# YtzH-like protein and a nanobody: which substitutions improve the predicted fit?

The target is the YtzH-like protein from Virgibacillus, and the sequence shown may be one domain of it. The binder is a nanobody. Residues are numbered sequentially along each chain as shown.

Target sequence: MLTVNDQLTVLHDILTEQSEECCGDINEYKQIKRIIQTLMANESITDEELLSLLPEIYNYGIQGEQAQNLEEHVTTNKGNIETWTSHIIQSNLE

Starting nanobody sequence: EVQLVESGGGVVQPGGSLRLSCVASRIISNIIIMAWYRQTPGNQRDWLATIFDDGSTNYADSVKGRFTVSRDNAKNTVYLQMNSLRPEDTALYYCRDEMRKYWGQGTLVTVSS

Predicted structure:
């Protein structure tokens, strides 16, 4: 079973790769959604700012699954992705 | 106008059951992530259960096996079925839209012998 830190690392890597190398695919967006579902069930996560971002990242996954232009989906979300990945790194430095 | 309305609370004996409803009104065209919380006086709201757009559900350990969250998309409604109720379940119960961070006003559940 993956730890919280392992799941955050996988999430960070998916998002970073999408932002730096374009473009997501449907399986990556499904994986993002599954990771968020697992993280939101973990009662031991205490970083309130991280917890508040999880629904936003989930919605990004939903929109990516349904996007007709995958490059545009990543591009319009680059600012959000930078915010999410920065916070994931901060949470993991503990 | 109110966007989330909880109902179904009441007084029940230990071991009893109740079903709570959370109706999402006109602004919420689809429910993506909806959750149930409860609060006792002087304490923070405790997370209980979450239901996602794909029907997946998560439960807090304290209610796992006793509570079931479900949804009816045609009615824009989420339910919390509470079985095997205990006095410790007495609380004000809230639904929350986790995307929009909007709370309902709550419905009171009292479990007393």
């Amino acid at each position: 079973m993956l730890t919280v830190n392992d799941q955050l690392t996988v999430l960070h890597d998916i998002l970073t790769e999408q932002s730096e190398e374009c473009c997501g695919d449907i399986n990556e967006y499904k994986q993002i959604k599954r990771i968020i579902q697992t993280l939101m069930a973990n009662e031991s996560i205490t970083d309130e700012e991280l917890l508040s971002l999880l629904p936003e990242i989930y919605n990004y996954g939903i929109q990516g699954e349904q996007a007709q232009n995958l490059e545009e989906h990543v591009t319009t979300n680059k600012g959000n992705i930078e915010t999410w990945t920065s916070h994931i790194i901060q949470s993991n430095l503990e | 106008e109110v966007q989330l309305v909880e109902s179904g609370g009441g007084v029940v004996q230990p071991g009893g059951s109740l079903r709570l409803s959370c109706v999402a009104s006109r602004i919420i065209s689809n429910i993506i992530i909806m959750a149930w919380y409860r609060q006792t006086p002087g304490n923070q709201r405790d997370w209980l259960a979450t239901i996602f757009d794909d029907g997946s559900t998560n439960y807090a350990d304290s209610v796992k096996g006793r509570f079931t969250v479900s949804r009816d998309n045609a009615k824009n409604t989420v339910y919390l079925q509470m079985n095997s109720l205990r006095p410790e379940d007495t609380a004000l119960y809230y639904c929350r839209d986790e995307m929009r961070k909007y709370w309902g006003q709550g419905t009171l559940v009292t479990v007393s012998s």

All structures and binding effects described here are computed predictions; none has been measured.

## F52L/N58F

What is the net effect on predicted binding when the starting design is altered to give the F52L/N58F variant, with both substitutions in the binder's CDR2 loop?

A large net loss in predicted binding, so neither substitution is kept. In the starting design, binder F52 packs against Q37, M40 and Y58 on the target's helices. Binder N58 hydrogen-bonds through its side chain to the backbone of Q37 and rests on A41, in a target loop. The variant has no reliably modelled pose, so its new contacts cannot be read. A likely factor is chemical: leucine lacks the aromatic ring of phenylalanine, and phenylalanine at 58 cannot make asparagine's side-chain hydrogen bond. The pair does not show which change matters more.

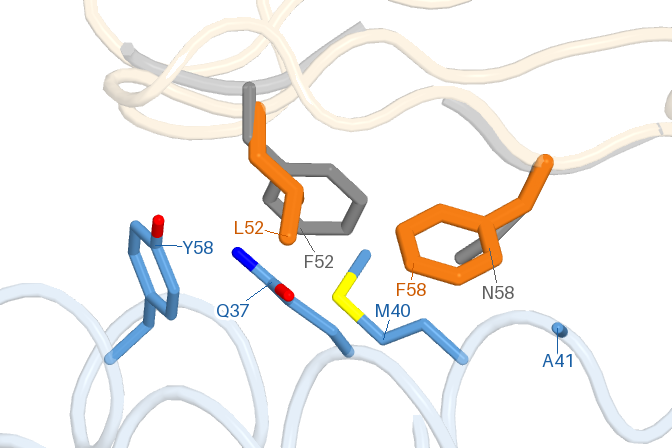
Close-up of F52L/N58F laid onto the earlier design's pose, with the old side chains gray, the new ones orange and target residues Q37, M40, A41 and Y58 blue. Each close-up shows one of several predicted models, with close polar atoms joined by dashes; the text counts only contacts that most of the models share.

## F52V/K101G

Does F52V/K101G, which joins a CDR2 substitution to one in CDR3, make the binder bind the target better?

No, it is predicted to bind far worse, and the starting design remains the best so far. Binder F52 has the same role as before, against target Q37, M40 and Y58. Binder K101 uses its side chain to hydrogen-bond to the backbone of target S52, and it also packs on that residue. Once more the model offers no dependable pose. Glycine has no side chain to replace lysine's hydrogen bond, and valine is smaller than phenylalanine and not aromatic, so both changes plausibly cost something. Their shares cannot be separated.

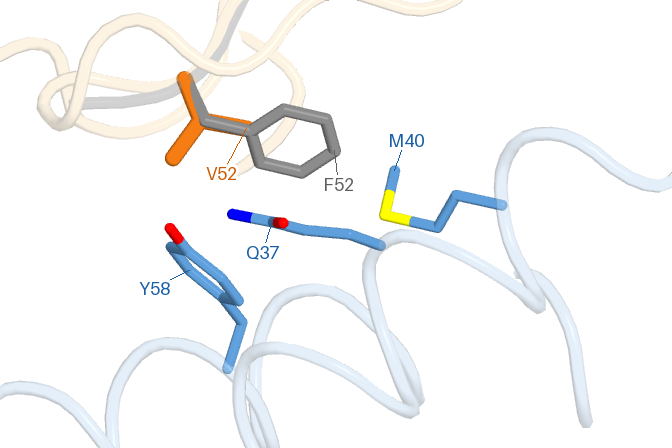
Close-up of F52V laid onto the earlier design's pose, with target residues Q37, M40 and Y58.

## S56Y

True or false: compared with the best design so far, S56Y in CDR2 changes predicted binding to the target very little.

False; predicted binding improves, and Y56 is carried forward. Binder S56 makes only marginal contact with target Q37, whereas Y56 packs against it. The probable reason is size: tyrosine has far more side chain to lay against Q37 than serine does. As this is a single substitution, the predicted gain belongs to it alone.

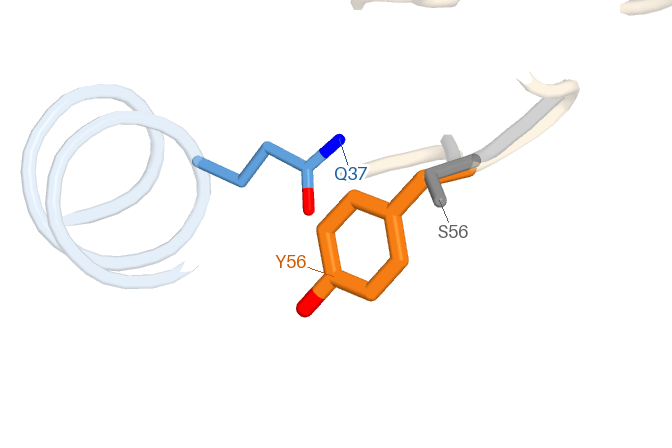
Close-up of S56Y, with target residue Q37.

## E98L/M99V

What is the net effect on predicted binding when the best design so far, now carrying Y56, is altered at two neighboring CDR3 positions to give the E98L/M99V variant?

A net gain in predicted binding, so both substitutions are carried forward. Binder E98 has little contact with target P55, while L98 packs on it. At position 99, valine keeps the contacts that methionine makes with target P55 and N59. One contact disappears elsewhere: binder N58 no longer hydrogen-bonds to the backbone of Q37. The gain may come from replacing a charged side chain with a nonpolar one beside a proline, but the two substitutions arrive together and neither can be credited alone.

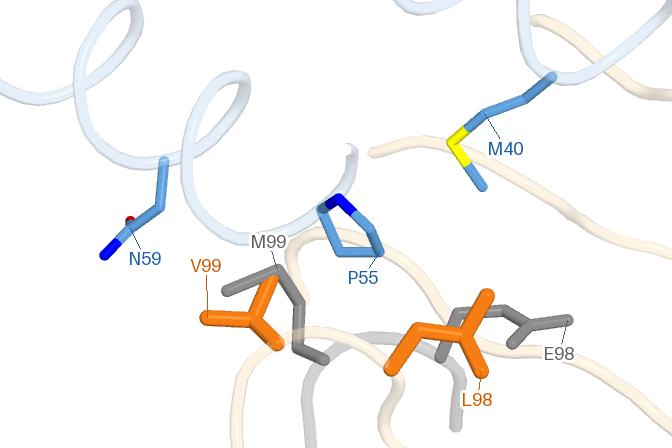
Close-up of E98L/M99V, with target residues M40, P55 and N59.

## F52Y/D54S

Does F52Y/D54S, a pair of CDR2 substitutions, make the binder bind the target better?

No, the prediction is much worse binding, and the best design so far is unchanged. Before the change, binder F52 packs on target Q37, M40 and Y58, and binder D54 hydrogen-bonds to Q37. The variant's pose is too uncertain to show what replaces these contacts. Serine is shorter than aspartate and uncharged, which may weaken the link to Q37. Tyrosine at 52 could also contribute, and this pair does not settle the question.

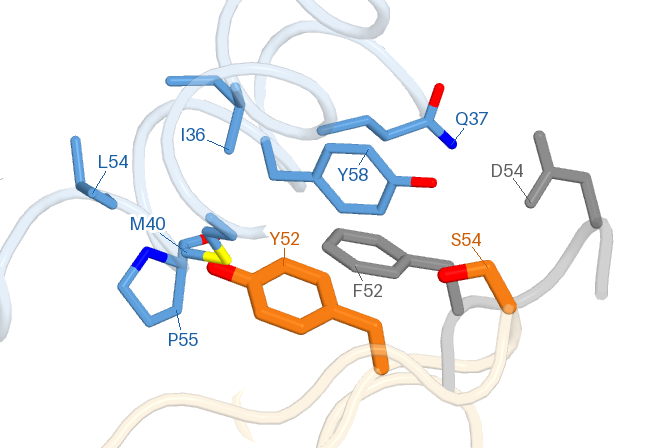
Close-up of F52Y/D54S, with target residues I36, Q37, M40, L54, P55 and Y58.

## D53N/D54P

True or false: compared with the best design so far, D53N/D54P, at adjacent CDR2 positions, changes predicted binding very little.

False; predicted binding deteriorates sharply, and both aspartates stay. Binder D53 starts with a hydrogen bond to target Y58 and packs on it; N53 keeps only a hydrogen bond from its own backbone. Binder D54 loses its hydrogen bond to target Q37, and P54 has just a slight contact with Y58. Small gains appear elsewhere, with binder I32 packing on N59 and K101 on S52, yet they do not offset the loss. Proline's nonpolar side chain cannot hydrogen-bond to Q37, which may explain part of the result.

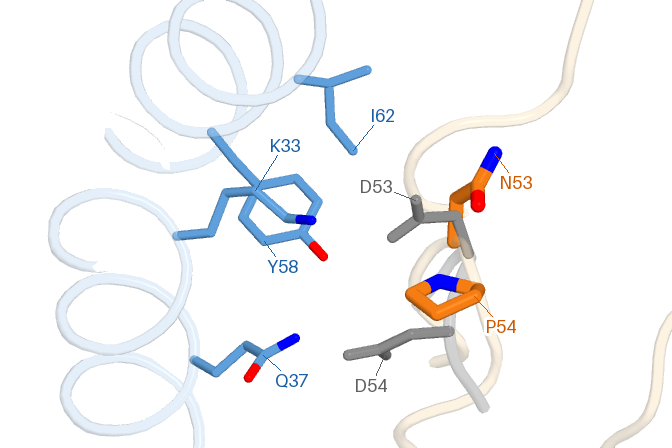
Close-up of D53N/D54P, with target residues K33, Q37, Y58 and I62.

## F52Y/D54N

What is the net effect on predicted binding when the best design so far is altered to give the F52Y/D54N variant, again in CDR2?

A large net loss in predicted binding, so the variant is set aside. The contacts at stake are binder F52's packing on target Q37, M40 and Y58, and binder D54's hydrogen bond to Q37. The model cannot place the new side chains with confidence. Asparagine is close to aspartate in size but carries no charge, so the missing negative charge may matter. Because F52Y is present too, that remains a suspicion.

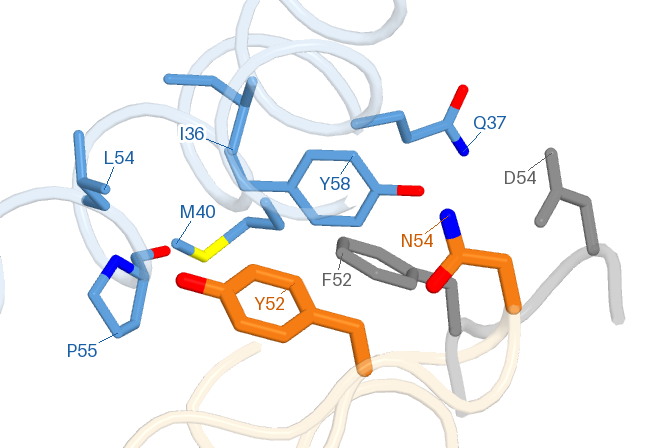
Close-up of F52Y/D54N, with target residues I36, Q37, M40, L54, P55 and Y58.

## F52W/Y56N

Does F52W/Y56N, which changes two CDR2 positions at once, make the binder bind the target better?

Yes, predicted binding goes up, and both substitutions are carried forward. Binder W52 keeps the contacts of F52 with target Q37, M40 and Y58 and adds I36. At 56, tyrosine's packing on Q37 gives way to a hydrogen bond from asparagine to the same residue. Elsewhere, binder W47 gains contact with N42 and K101 forms a salt bridge with E56, while I33 gives up M40. Tryptophan's larger aromatic surface is a reasonable explanation for the added contact, but the gain belongs to the pair.

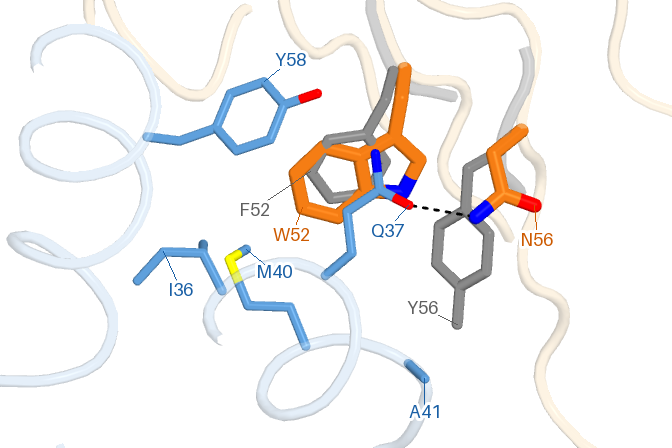
Close-up of F52W/Y56N, with target residues I36, Q37, M40, A41 and Y58.

## W52Q

True or false: compared with the best design so far, which now has W52 and N56, W52Q in CDR2 changes predicted binding very little.

False; predicted binding drops steeply, and tryptophan stays. Binder W52 packs on target I36, Q37, M40 and Y58, and the glutamine variant has no trustworthy pose to compare with it. Glutamine is polar and has no ring, so it is probably a poor substitute among these largely nonpolar and aromatic neighbors. Nothing else changes here, so the predicted loss can be assigned to position 52.

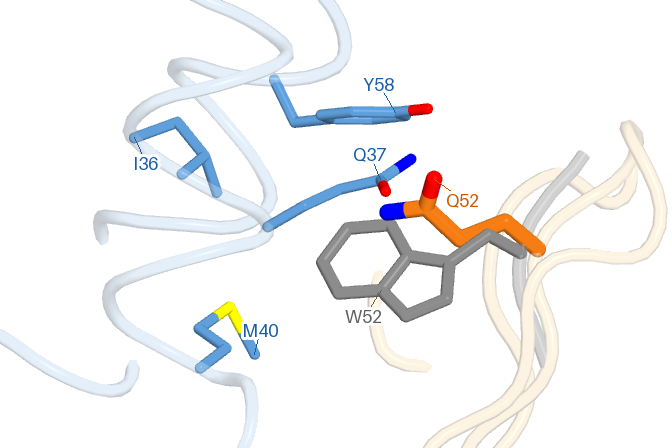
Close-up of W52Q laid onto the earlier design's pose, with target residues I36, Q37, M40 and Y58.

## D53E/D54N

What is the net effect on predicted binding when the best design so far is altered to give the D53E/D54N variant in CDR2?

A large net loss in predicted binding, and the variant is dropped. The contacts at 53 look richer: binder E53 keeps the hydrogen bond to target Y58 and its packing there, and adds a salt bridge with K33 and packing on I62. At 54 the hydrogen bond to Q37 vanishes, leaving N54 with only faint contact with Q37 and Y58. Binder W47 also loses N42. The lost link to Q37 is the likelier cause, though the pair alone cannot prove it.

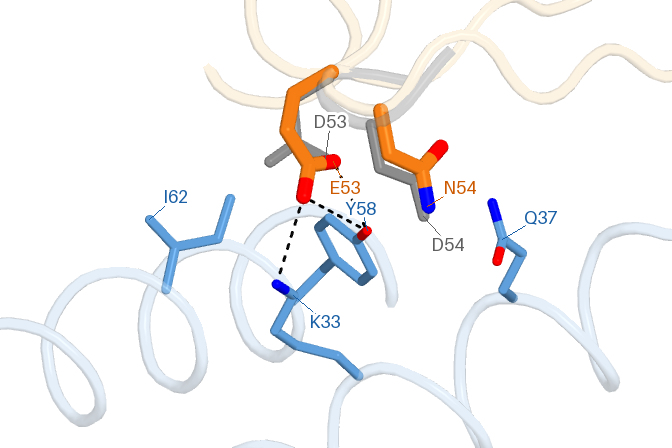
Close-up of D53E/D54N, with target residues K33, Q37, Y58 and I62.

## D54T

Does D54T, a lone substitution in CDR2, make the binder bind the target better?

No, it is predicted to bind far worse, so D54 remains. The aspartate's hydrogen bond to target Q37 is lost, and T54 only grazes Q37 and Y58. The damage spreads to neighbors: binder N56 loses its own hydrogen bond to Q37, and W47 loses N42. Threonine lacks aspartate's negative charge, which may be what this position needs. With no second substitution to share the blame, this variant ties the predicted loss to position 54.

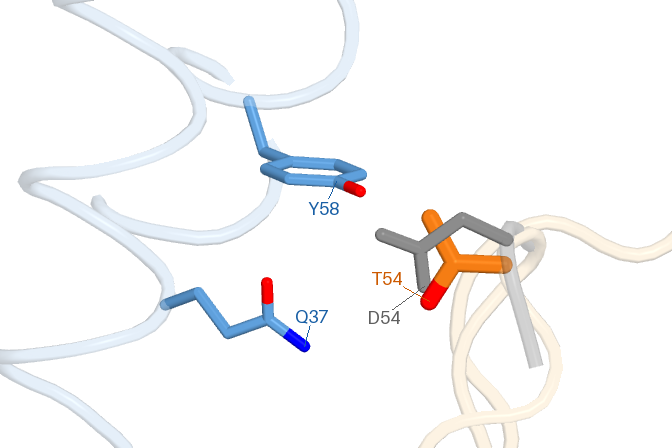
Close-up of D54T, with target residues Q37 and Y58.

## D53E

True or false: compared with the best design so far, D53E on its own in CDR2 changes predicted binding very little.

True; predicted binding stays about the same, and D53 is retained. Binder E53 still hydrogen-bonds to and packs on target Y58, and it adds a salt bridge with K33 and packing on I62. The contacts do not explain why these additions bring no predicted gain. The negative charge is preserved, which may be why nothing is lost. The result also sharpens the reading of D53E/D54N, since it points to D54N as the harmful part.

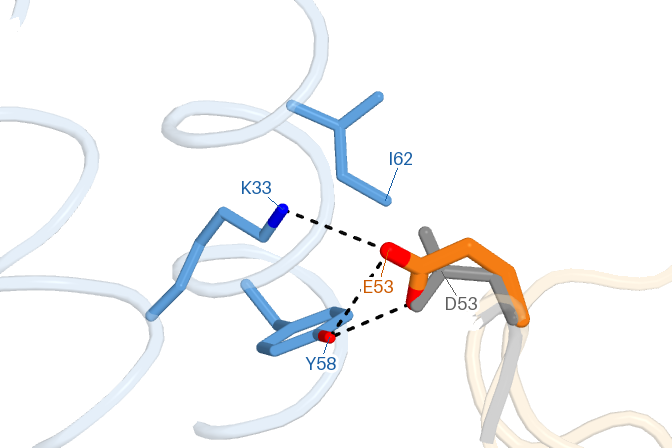
Close-up of D53E, with target residues K33, Y58 and I62.

## W52F/L98Y

What is the net effect on predicted binding when the best design so far is altered to give the W52F/L98Y variant, with one substitution in CDR2 and one in CDR3?

A large net loss in predicted binding, so W52 and L98 both stay. Binder F52 keeps target Q37, M40 and Y58 but loses I36, in line with its smaller ring system. Binder Y98 holds on to P55 and adds M40. Other contacts appear as well, from binder I33 to M40 and from D53 to K33 and I62, while W47 loses N42. So many gains make the size of the drop hard to explain from contacts, and the two substitutions cannot be told apart.

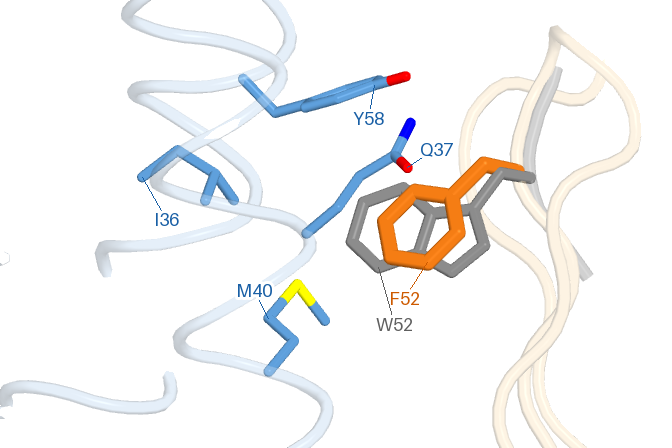
Close-up of W52F, with target residues I36, Q37, M40 and Y58.

## D53T/K101D

Does D53T/K101D, spanning CDR2 and CDR3, make the binder bind the target better?

No, predicted binding is far worse, and the best design so far stands. Binder D53 gives up a position bonded to target Y58. Binder K101 gives up more: a side-chain hydrogen bond to the backbone of S52, packing on S52, and a salt bridge with E56. The variant's own pose is unclear. Aspartate at 101 reverses the charge that pairs with E56, so repulsion is a plausible cause, although D53T may add to the loss.

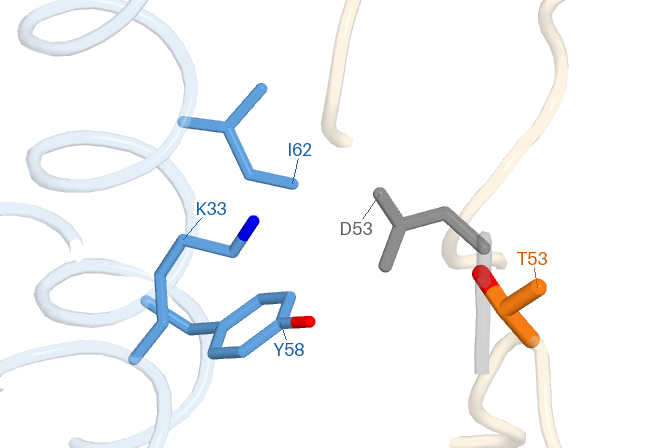
Close-up of D53T, with target residues K33, Y58 and I62.

## W52Y/D53I

True or false: compared with the best design so far, W52Y/D53I, at adjacent CDR2 positions, changes predicted binding very little.

False; predicted binding falls a long way, and neither substitution is kept. Binder Y52 still packs on target Q37, M40 and Y58 but no longer reaches I36. Binder I53 loses both contacts with Y58 and packs on I62 instead, while W47 loses N42. Isoleucine cannot hydrogen-bond through its side chain, which may account for part of the drop. The pair leaves each share unknown.

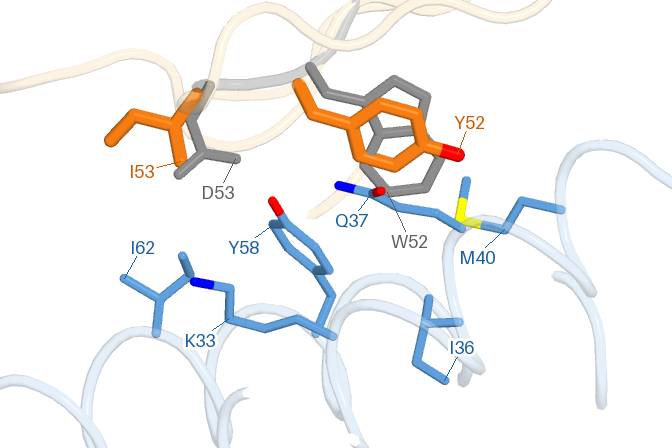
Close-up of W52Y/D53I, with target residues K33, I36, Q37, M40, Y58 and I62.

## D53E/N58Q

What is the net effect on predicted binding when the best design so far is altered to give the D53E/N58Q variant in CDR2?

A net loss in predicted binding, plain but not among the largest, so the variant is not adopted. Binder E53 makes the same added contacts with target K33 and I62 as it does alone. Binder Q58 keeps its packing on A41 and gains a side-chain hydrogen bond to the backbone of Q37. Only W47's contact with N42 is lost, and that also happens in other variants. Since D53E alone is about neutral, suspicion falls on N58Q, but the contacts do not show why it would hurt.

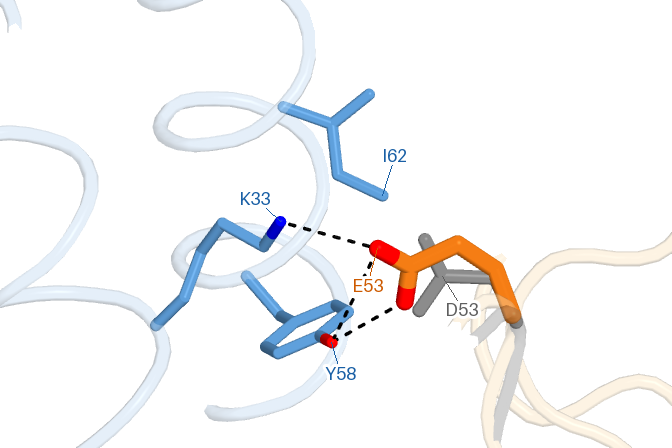
Close-up of D53E, with target residues K33, Y58 and I62.

## The best design overall

The best design is the F52W/Y56N variant, which also carries E98L and M99V. It is predicted to bind far better than the starting nanobody, from which it differs by F52W, S56N, E98L and M99V.

Final nanobody sequence: EVQLVESGGGVVQPGGSLRLSCVASRIISNIIIMAWYRQTPGNQRDWLATIWDDGNTNYADSVKGRFTVSRDNAKNTVYLQMNSLRPEDTALYYCRDLVRKYWGQGTLVTVSS

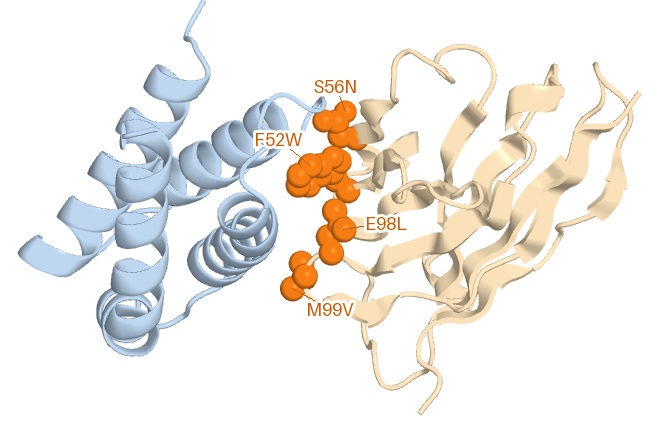
The whole final complex, with the target pale blue, the binder pale orange and the side chains that differ from the start shown as orange spheres.

## What this target wants from a binder

The predictions favor a broad aromatic side chain at binder position 52, set against target I36, Q37, M40 and Y58. Tryptophan does best there, though it arrives together with Y56N. Glutamine alone is very costly, and leucine, valine and tyrosine appear only in pairs that fail.

Position 54 calls for aspartate, which hydrogen-bonds to target Q37. Threonine alone is very damaging, and serine, asparagine and proline all occur in failing pairs. Position 53 seems to need an acidic side chain near target Y58 and K33: glutamate matches aspartate, while asparagine, threonine and isoleucine appear only in variants that lose badly.

Position 56 should engage Q37. Tyrosine improves on serine, and asparagine works alongside W52. Position 58 is best left as asparagine, though the evidence against glutamine and phenylalanine comes from pairs.

In CDR3, leucine at 98 and valine at 99 suit the surface around P55 and N59, judged as a pair. Lysine at 101 fits S52 and the acidic E56; glycine and aspartate there appear only in failing pairs, so avoiding them is sensible but not proven. Binder I32, I33 and W47 also touch the target, but no substitution tests them.